# Reading substitutions in a minibinder interface

The surface this binder covers is a largely helical patch of tryptophans, tyrosines, prolines and aliphatic side chains, with several arginines alongside. It belongs to the enzyme 2-succinyl-6-hydroxy-2,4-cyclohexadiene-1-carboxylate synthase. Every structure here, and every gain, loss or tie, is computed rather than measured.

Target sequence: MHWILLRGLTREQSHWGSFPHRLEEAFPGHQFHLVDLPGTGVHFKDSSPDRIAEIREKVRRSVGHIPAPYNLIALSMGGMVALDWAQHVTEGEIQNLVLINTSSGFSLPWRRMRPGAWPRIVRLLTRRELFDREVDILRLTSNRPVDLDVMKHWYSIQRQRPVSYANAYAQMKAAMAYKPLPQRPLPNALVLASKGDRIVHWSCSKVFEQRWQWTLKVHSSAGHDLPMDDPEWVIQQIKNWLPK

Starting minibinder, with 66 residues and four helices: MKFLEYFGLTEEDLKEEFEEFREDAKYDDADDDDPELKKKHRKVYYRIFKKILGKDFADKYDDSED

Folding the sequences together gives this model.
Amino acid sequence: MHWILLRGLTREQSHWGSFPHRLEEAFPGHQFHLVDLPGTGVHFKDSSPDRIAEIREKVRRSVGHIPAPYNLIALSMGGMVALDWAQHVTEGEIQNLVLINTSSGFSLPWRRMRPGAWPRIVRLLTRRELFDREVDILRLTSNRPVDLDVMKHWYSIQRQRPVSYANAYAQMKAAMAYKPLPQRPLPNALVLASKGDRIVHWSCSKVFEQRWQWTLKVHSSAGHDLPMDDPEWVIQQIKNWLPK
Amino acid sequence: MKFLEYFGLTEEDLKEEFEEFREDAKYDDADDDDPELKKKHRKVYYRIFKKILGKDFADKYDDSED
């Protein structure tokens, strides 16, 4: 199986940390492709579109060398890209879809970005030093104890491939404007949510179960970056969900 | 350059919204069907969207949430 991994707003393939290696160990013979969105990671010098549909088209074209069908694991805004992809392609192009802490226009704004997150978001937007901003992002998105090695790693990622303010703004506009089409794009998908997510209320994931009868699994305590906070839980849910 | 300065904003420009968000956080588990809380949340989020993303975006978003 070919898997495509998509990260969220201003994050890139290196932010996955050890998760892709753990996936490779858990699913021998599967191929895992780490894909950066326009304006981030290997694409940080490019301008990002400000609509999910345009971001999706750029991502889809960037994987044209990988044979379909694709299997998607997508976090947050990456999940919006994955959803839009599944709704706008020929039947059979997307085989398996795994969404992690993904919001959409199916949910109210204060569920997509919880009120308590706004003071923290504005604080990180006013940081003068890159390290302090990256620590704020890490503490907002992870519920694990503070880890200096992860802080240094996230700082190093953004020092090497900084997301421009224009691209962060474009991605934010795309995410906030996104509303899925009402038609279910796949018979089934796996939706993973964290009750401890300080940004996205887990009910944003519940709406996909309610509307489309997709499988929902809820982690009781992990944060927004669920693959960082509990990678083994995520892998176990995927194992239990995939056909044997 | 601070990210807020890119939009022509200061921390003072968002001060009222910060205070309201601190108060609103206690309602994080509130029933979404409470019409007074829903109305209050819409107003605060409209102001934030307008200040950060612009009036055209905020108006379009607000109209879609009827």

Each variant is made from the best design so far and compared with it. Substitutions always refer to the binder.

## F18R/Y45F

Would F18R/Y45F be worth keeping? No, predicted binding declines, so the starting design stays.

In the binder, F18 of helix 2 rests on target P119 and V122. Y45 of helix 3 lies against target P109, W110 and W118, and hydrogen bonds to W118 and the M113 backbone. The variant cannot be placed reliably on the target, so its contacts are unknown. A charge on a nonpolar patch or the missing tyrosine hydroxyl could each be responsible.

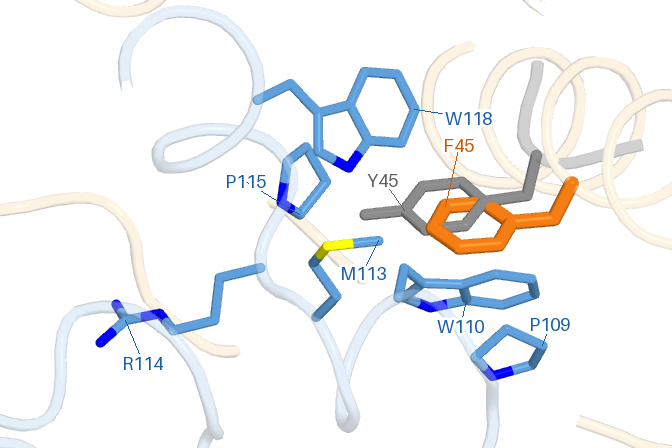
Y45F, with the old side chain in gray, the new one in orange, and target residues including W110, M113 and W118 in blue. These views use one predicted model apiece and draw its polar contacts as dashes; some don't hold up in repeat predictions, and the text doesn't count them.

## F18L

Does F18L leave the target more firmly bound? Yes, far more firmly in the prediction, and it is carried forward.

Leucine meets target P119 and V122, just as phenylalanine does. Elsewhere, binder F3 reaches target R133, F7 reaches target L125, and R22 reaches target P119. A smaller side chain that remains nonpolar may let the helices settle more snugly.

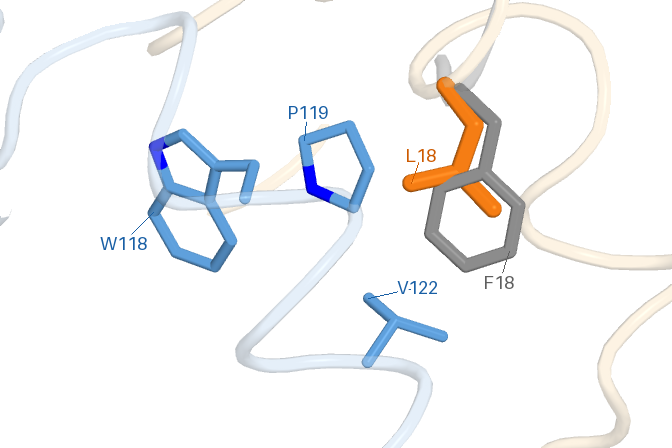
F18L beside target W118, P119 and V122.

## F21S

Is F21S worth making? Probably not; binding is predicted to fall sharply, and F21 stays.

This helix 2 ring covers target P115 and W118. Serine touches target W118 and P119 instead, and binder D28 loses its backbone hydrogen bond to target R111. A small polar group probably cannot replace the broad surface that phenylalanine lays against these rings.

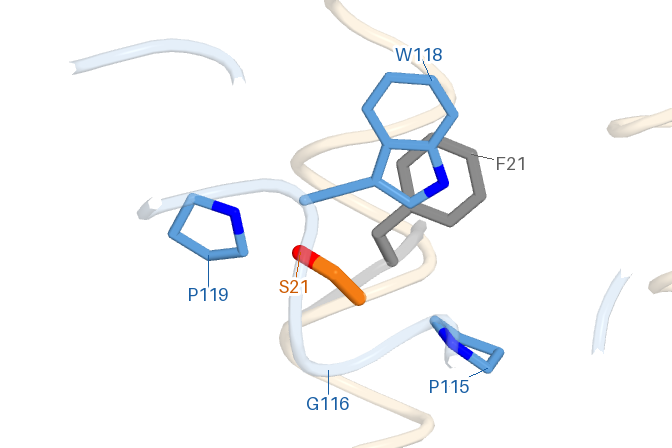
F21S with target P115, G116, W118 and P119.

## K2S

If K2S were adopted, would it help? Yes, computed binding improves, and the variant becomes the best design so far.

K2, in the binder's opening loop, touches target T126 and R128, bringing two positive charges together. Serine keeps only the T126 contact, so relief of repulsion is a plausible explanation. Neighboring F3 also trades target R133 and A168 for Y169 and M172.

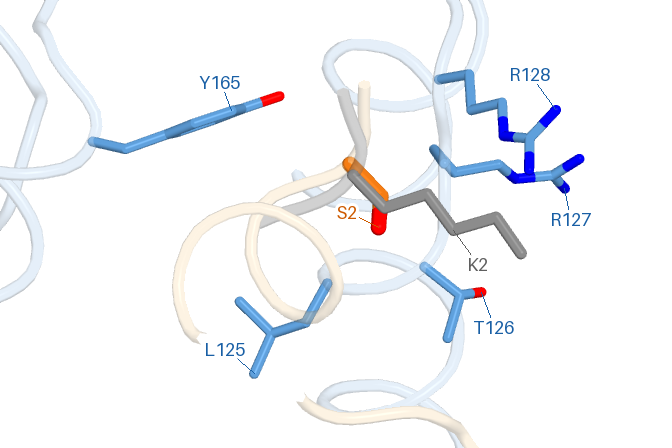
K2S near target T126, R127 and R128.

## D62F

Does D62F tighten the hold on the target? No, the modelled hold is about as firm, and D62 stays.

The helix 4 aspartate has no lasting contact with the target, whereas phenylalanine reaches target P109. Other contacts come and go, and the added ring brings no evident net benefit.

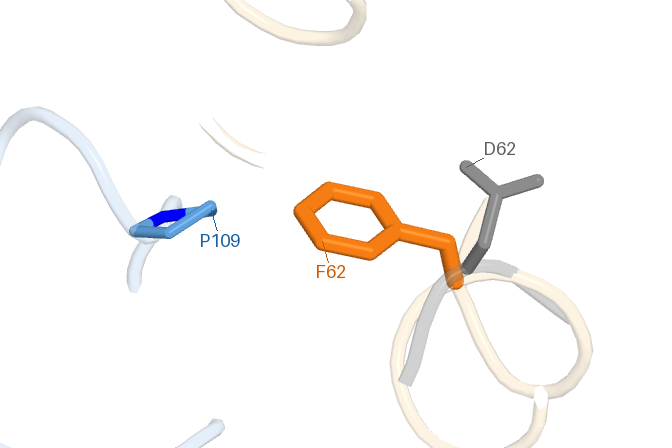
D62F next to target P109.

## I48M

What about I48M? No real change in binding is expected, so it is set aside.

From helix 3, isoleucine and methionine both lean on target W118, and nothing else shifts. Either nonpolar side chain seems adequate here.

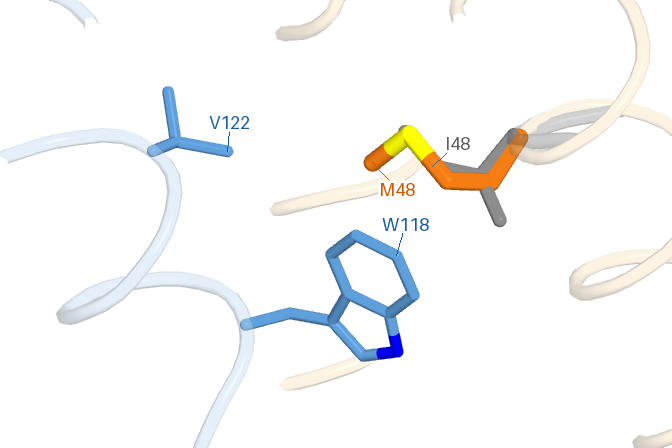
I48M with target W118 and V122.

## F21N

Would F21N earn a place in the binder? No, predicted binding declines steeply.

Asparagine keeps the contact with target W118 but gives up P115, and binder R22 leaves target P119. Serine and asparagine both lose P115 and both fare badly, suggesting that this site needs a large nonpolar face.

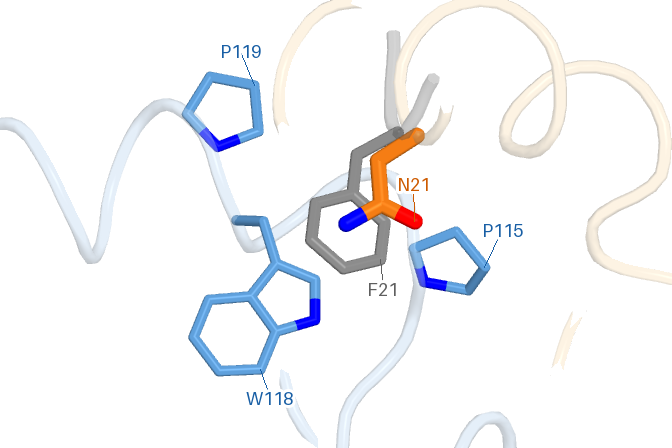
F21N beside target P115, W118 and P119.

## D24L

Is the target held more firmly with D24L? Yes, by the computed estimate, and L24 joins L18 and S2 in the best design so far.

Both side chains touch target P115 from helix 2, and with leucine present, binder A25 touches it too. A proline ring offers a carboxylate no charged or hydrogen-bonding partner, so leucine is probably the better chemical match.

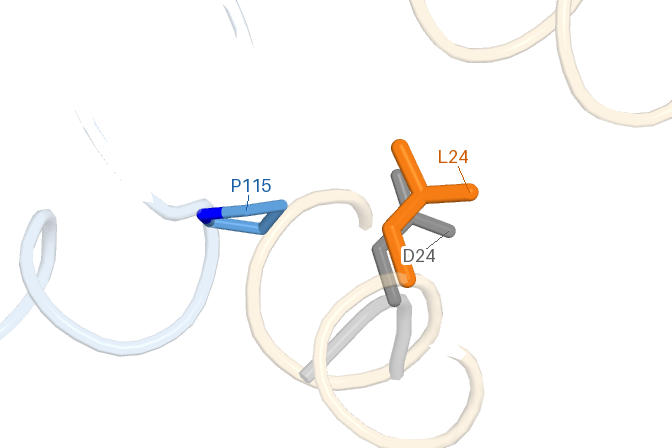
D24L next to target P115.

## F7I

Is F7I worth it? Not for binding, where little change is expected, so F7 stays.

In helix 1, isoleucine preserves the contact with target Y169. Binder Y6 picks up target A166, while the backbone hydrogen bond to Y169 passes from binder L53 to I52. An aromatic ring appears dispensable at position 7.

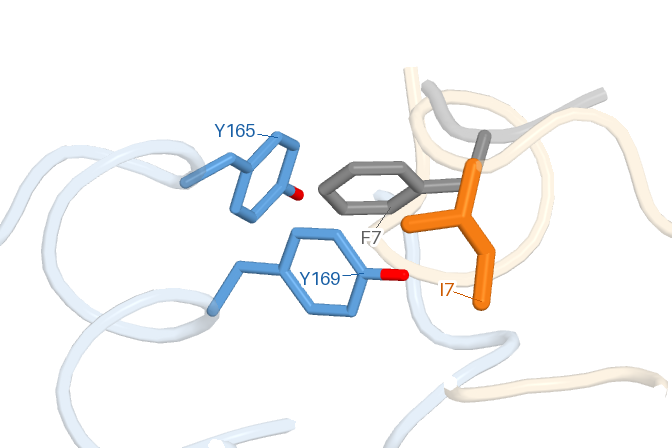
F7I with target Y165 and Y169.

## R22H/H41S

Would R22H/H41S be worth adopting? Not especially; predicted binding barely changes, and neither is kept.

Position 22 in helix 2 still meets target P119, and position 41 in helix 3 still meets target W110. Both contacts survive a change of size and chemistry, which suggests tolerance, although opposing effects could cancel.

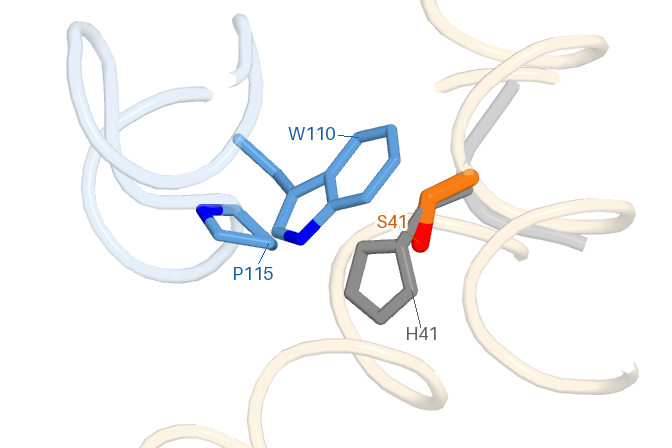
H41S near target W110 and P115.

## D62F with L24 in place

Does D62F give a firmer hold now that the binder carries L24? No, the predicted hold is much the same, and D62 remains.

Phenylalanine again reaches target P109, which aspartate does not, but binder E65 loses its contact with that proline. One helix 4 contact may simply replace another.

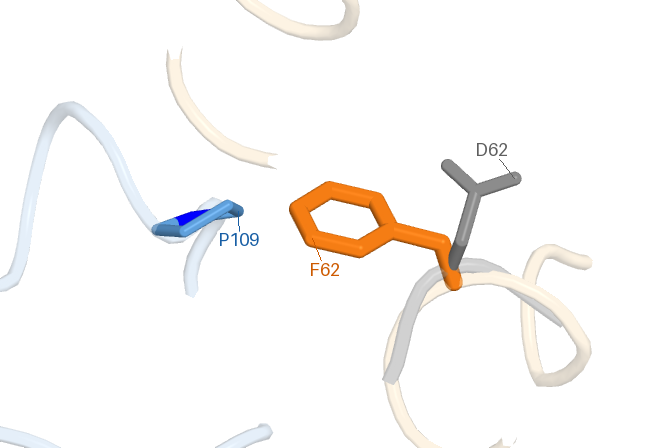
D62F beside target P109.

## S2E/L24V

Is S2E/L24V a useful move? Probably not; binding is predicted to fall, so S2 and L24 stay.

Glutamate keeps the contact with target T126 and adds a salt bridge to R128, while valine still touches target P115. The shorter valine may cover the proline less well, or the salt bridge may not repay the cost of displacing water. With both substitutions made together, neither can be singled out.

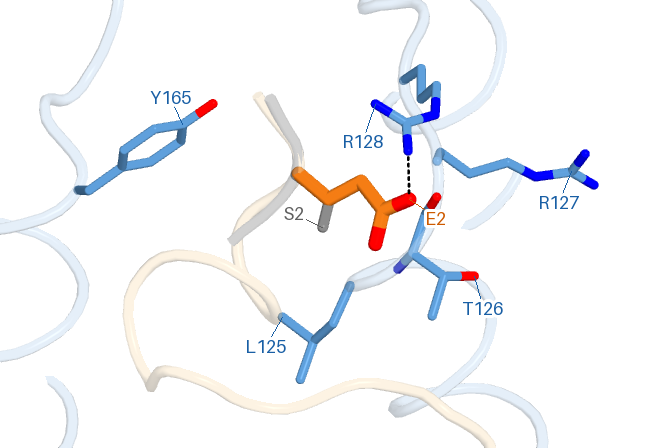
S2E with target T126, R127 and R128.

## F3M

If F3M were made, would it be worth keeping? Not especially; computed binding hardly moves, and F3 is retained.

At the start of helix 1, methionine keeps the backbone hydrogen bond to target L125 and the packing against L125 and Y165, while exchanging Y169 for A168. A flexible nonpolar chain apparently substitutes adequately for the ring.

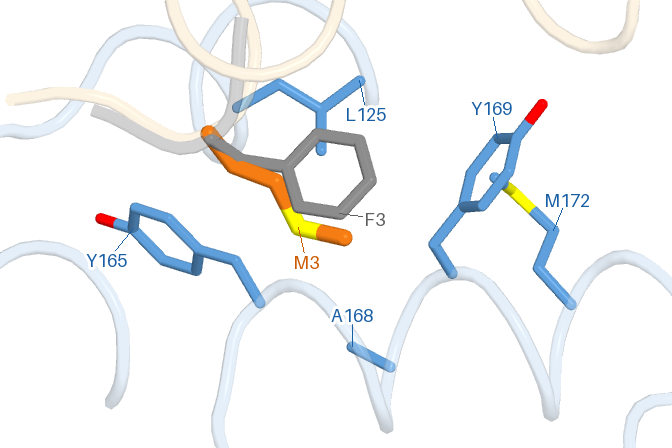
F3M among target L125, Y165, A168 and Y169.

## S2T

Does S2T leave the target more tightly bound? No, about as tightly in the model, and serine stays.

Threonine touches target T126, as serine does, and also reaches R128. Both are small and uncharged, consistent with the idea that lysine's drawback in this loop is its positive charge.

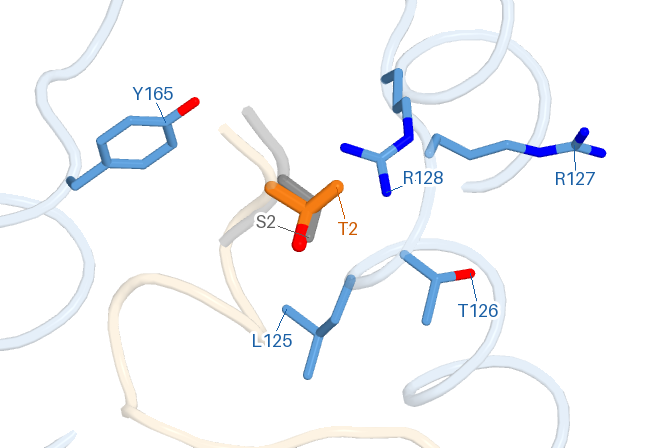
S2T near target L125, T126 and R128.

## F7I/E65L

Is F7I/E65L worth making? Probably, yes. A gain in binding is predicted, and both substitutions are kept.

I7 maintains the contact with target Y169, and in helix 4 leucine replaces glutamate against target P109. Since F7I alone is neutral in this same design, the gain points to E65L, although it could depend on the pairing. As at position 24, a nonpolar side chain probably suits a proline better than an acid does.

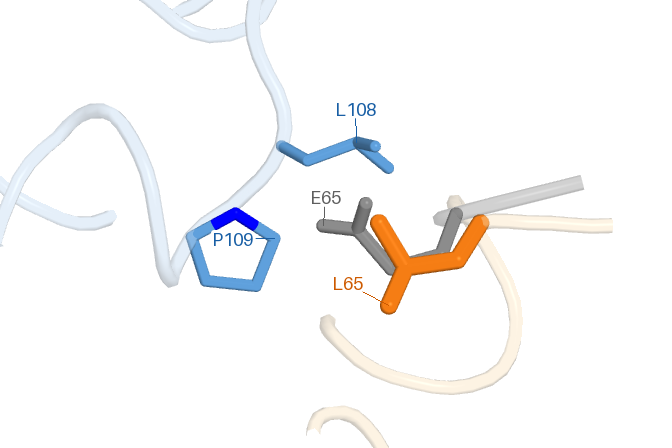
E65L beside target L108 and P109.

## The resulting design and what the target asks for

The best design overall carries K2S/F7I/F18L/D24L/E65L and is predicted to bind far better than the start.

Its sequence: MSFLEYIGLTEEDLKEELEEFRELAKYDDADDDDPELKKKHRKVYYRIFKKILGKDFADKYDDSLD

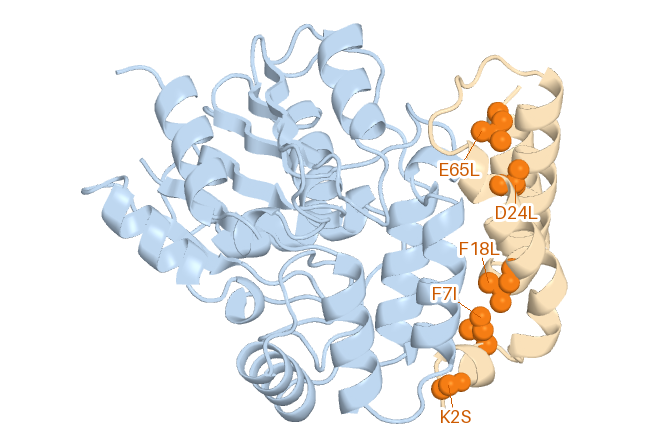
The whole final complex, with the target in pale blue, the binder in pale orange, and side chains that differ from the start as orange spheres.

The predictions favor nonpolar cover for the target's prolines and their neighbors. That means binder L18 against target P119 and V122, the large ring of F21 against target P115 and W118, L24 against target P115, and probably L65 against target P109. Binder positions 3, 7 and 48 each accept more than one hydrophobic shape, and position 2 does well with a small, neutral residue.

Polar contacts complete the modelled interface. Binder Y45 hydrogen bonds to target M113 and W118, and binder D28 and D32 pair with target R111, though none of these is tested alone.

The predictions argue against small polar residues at position 21, lysine beside target R128, and the pairs F18R/Y45F and S2E/L24V. They favor improving the size and chemistry of side chains already at the interface over simply adding another contact.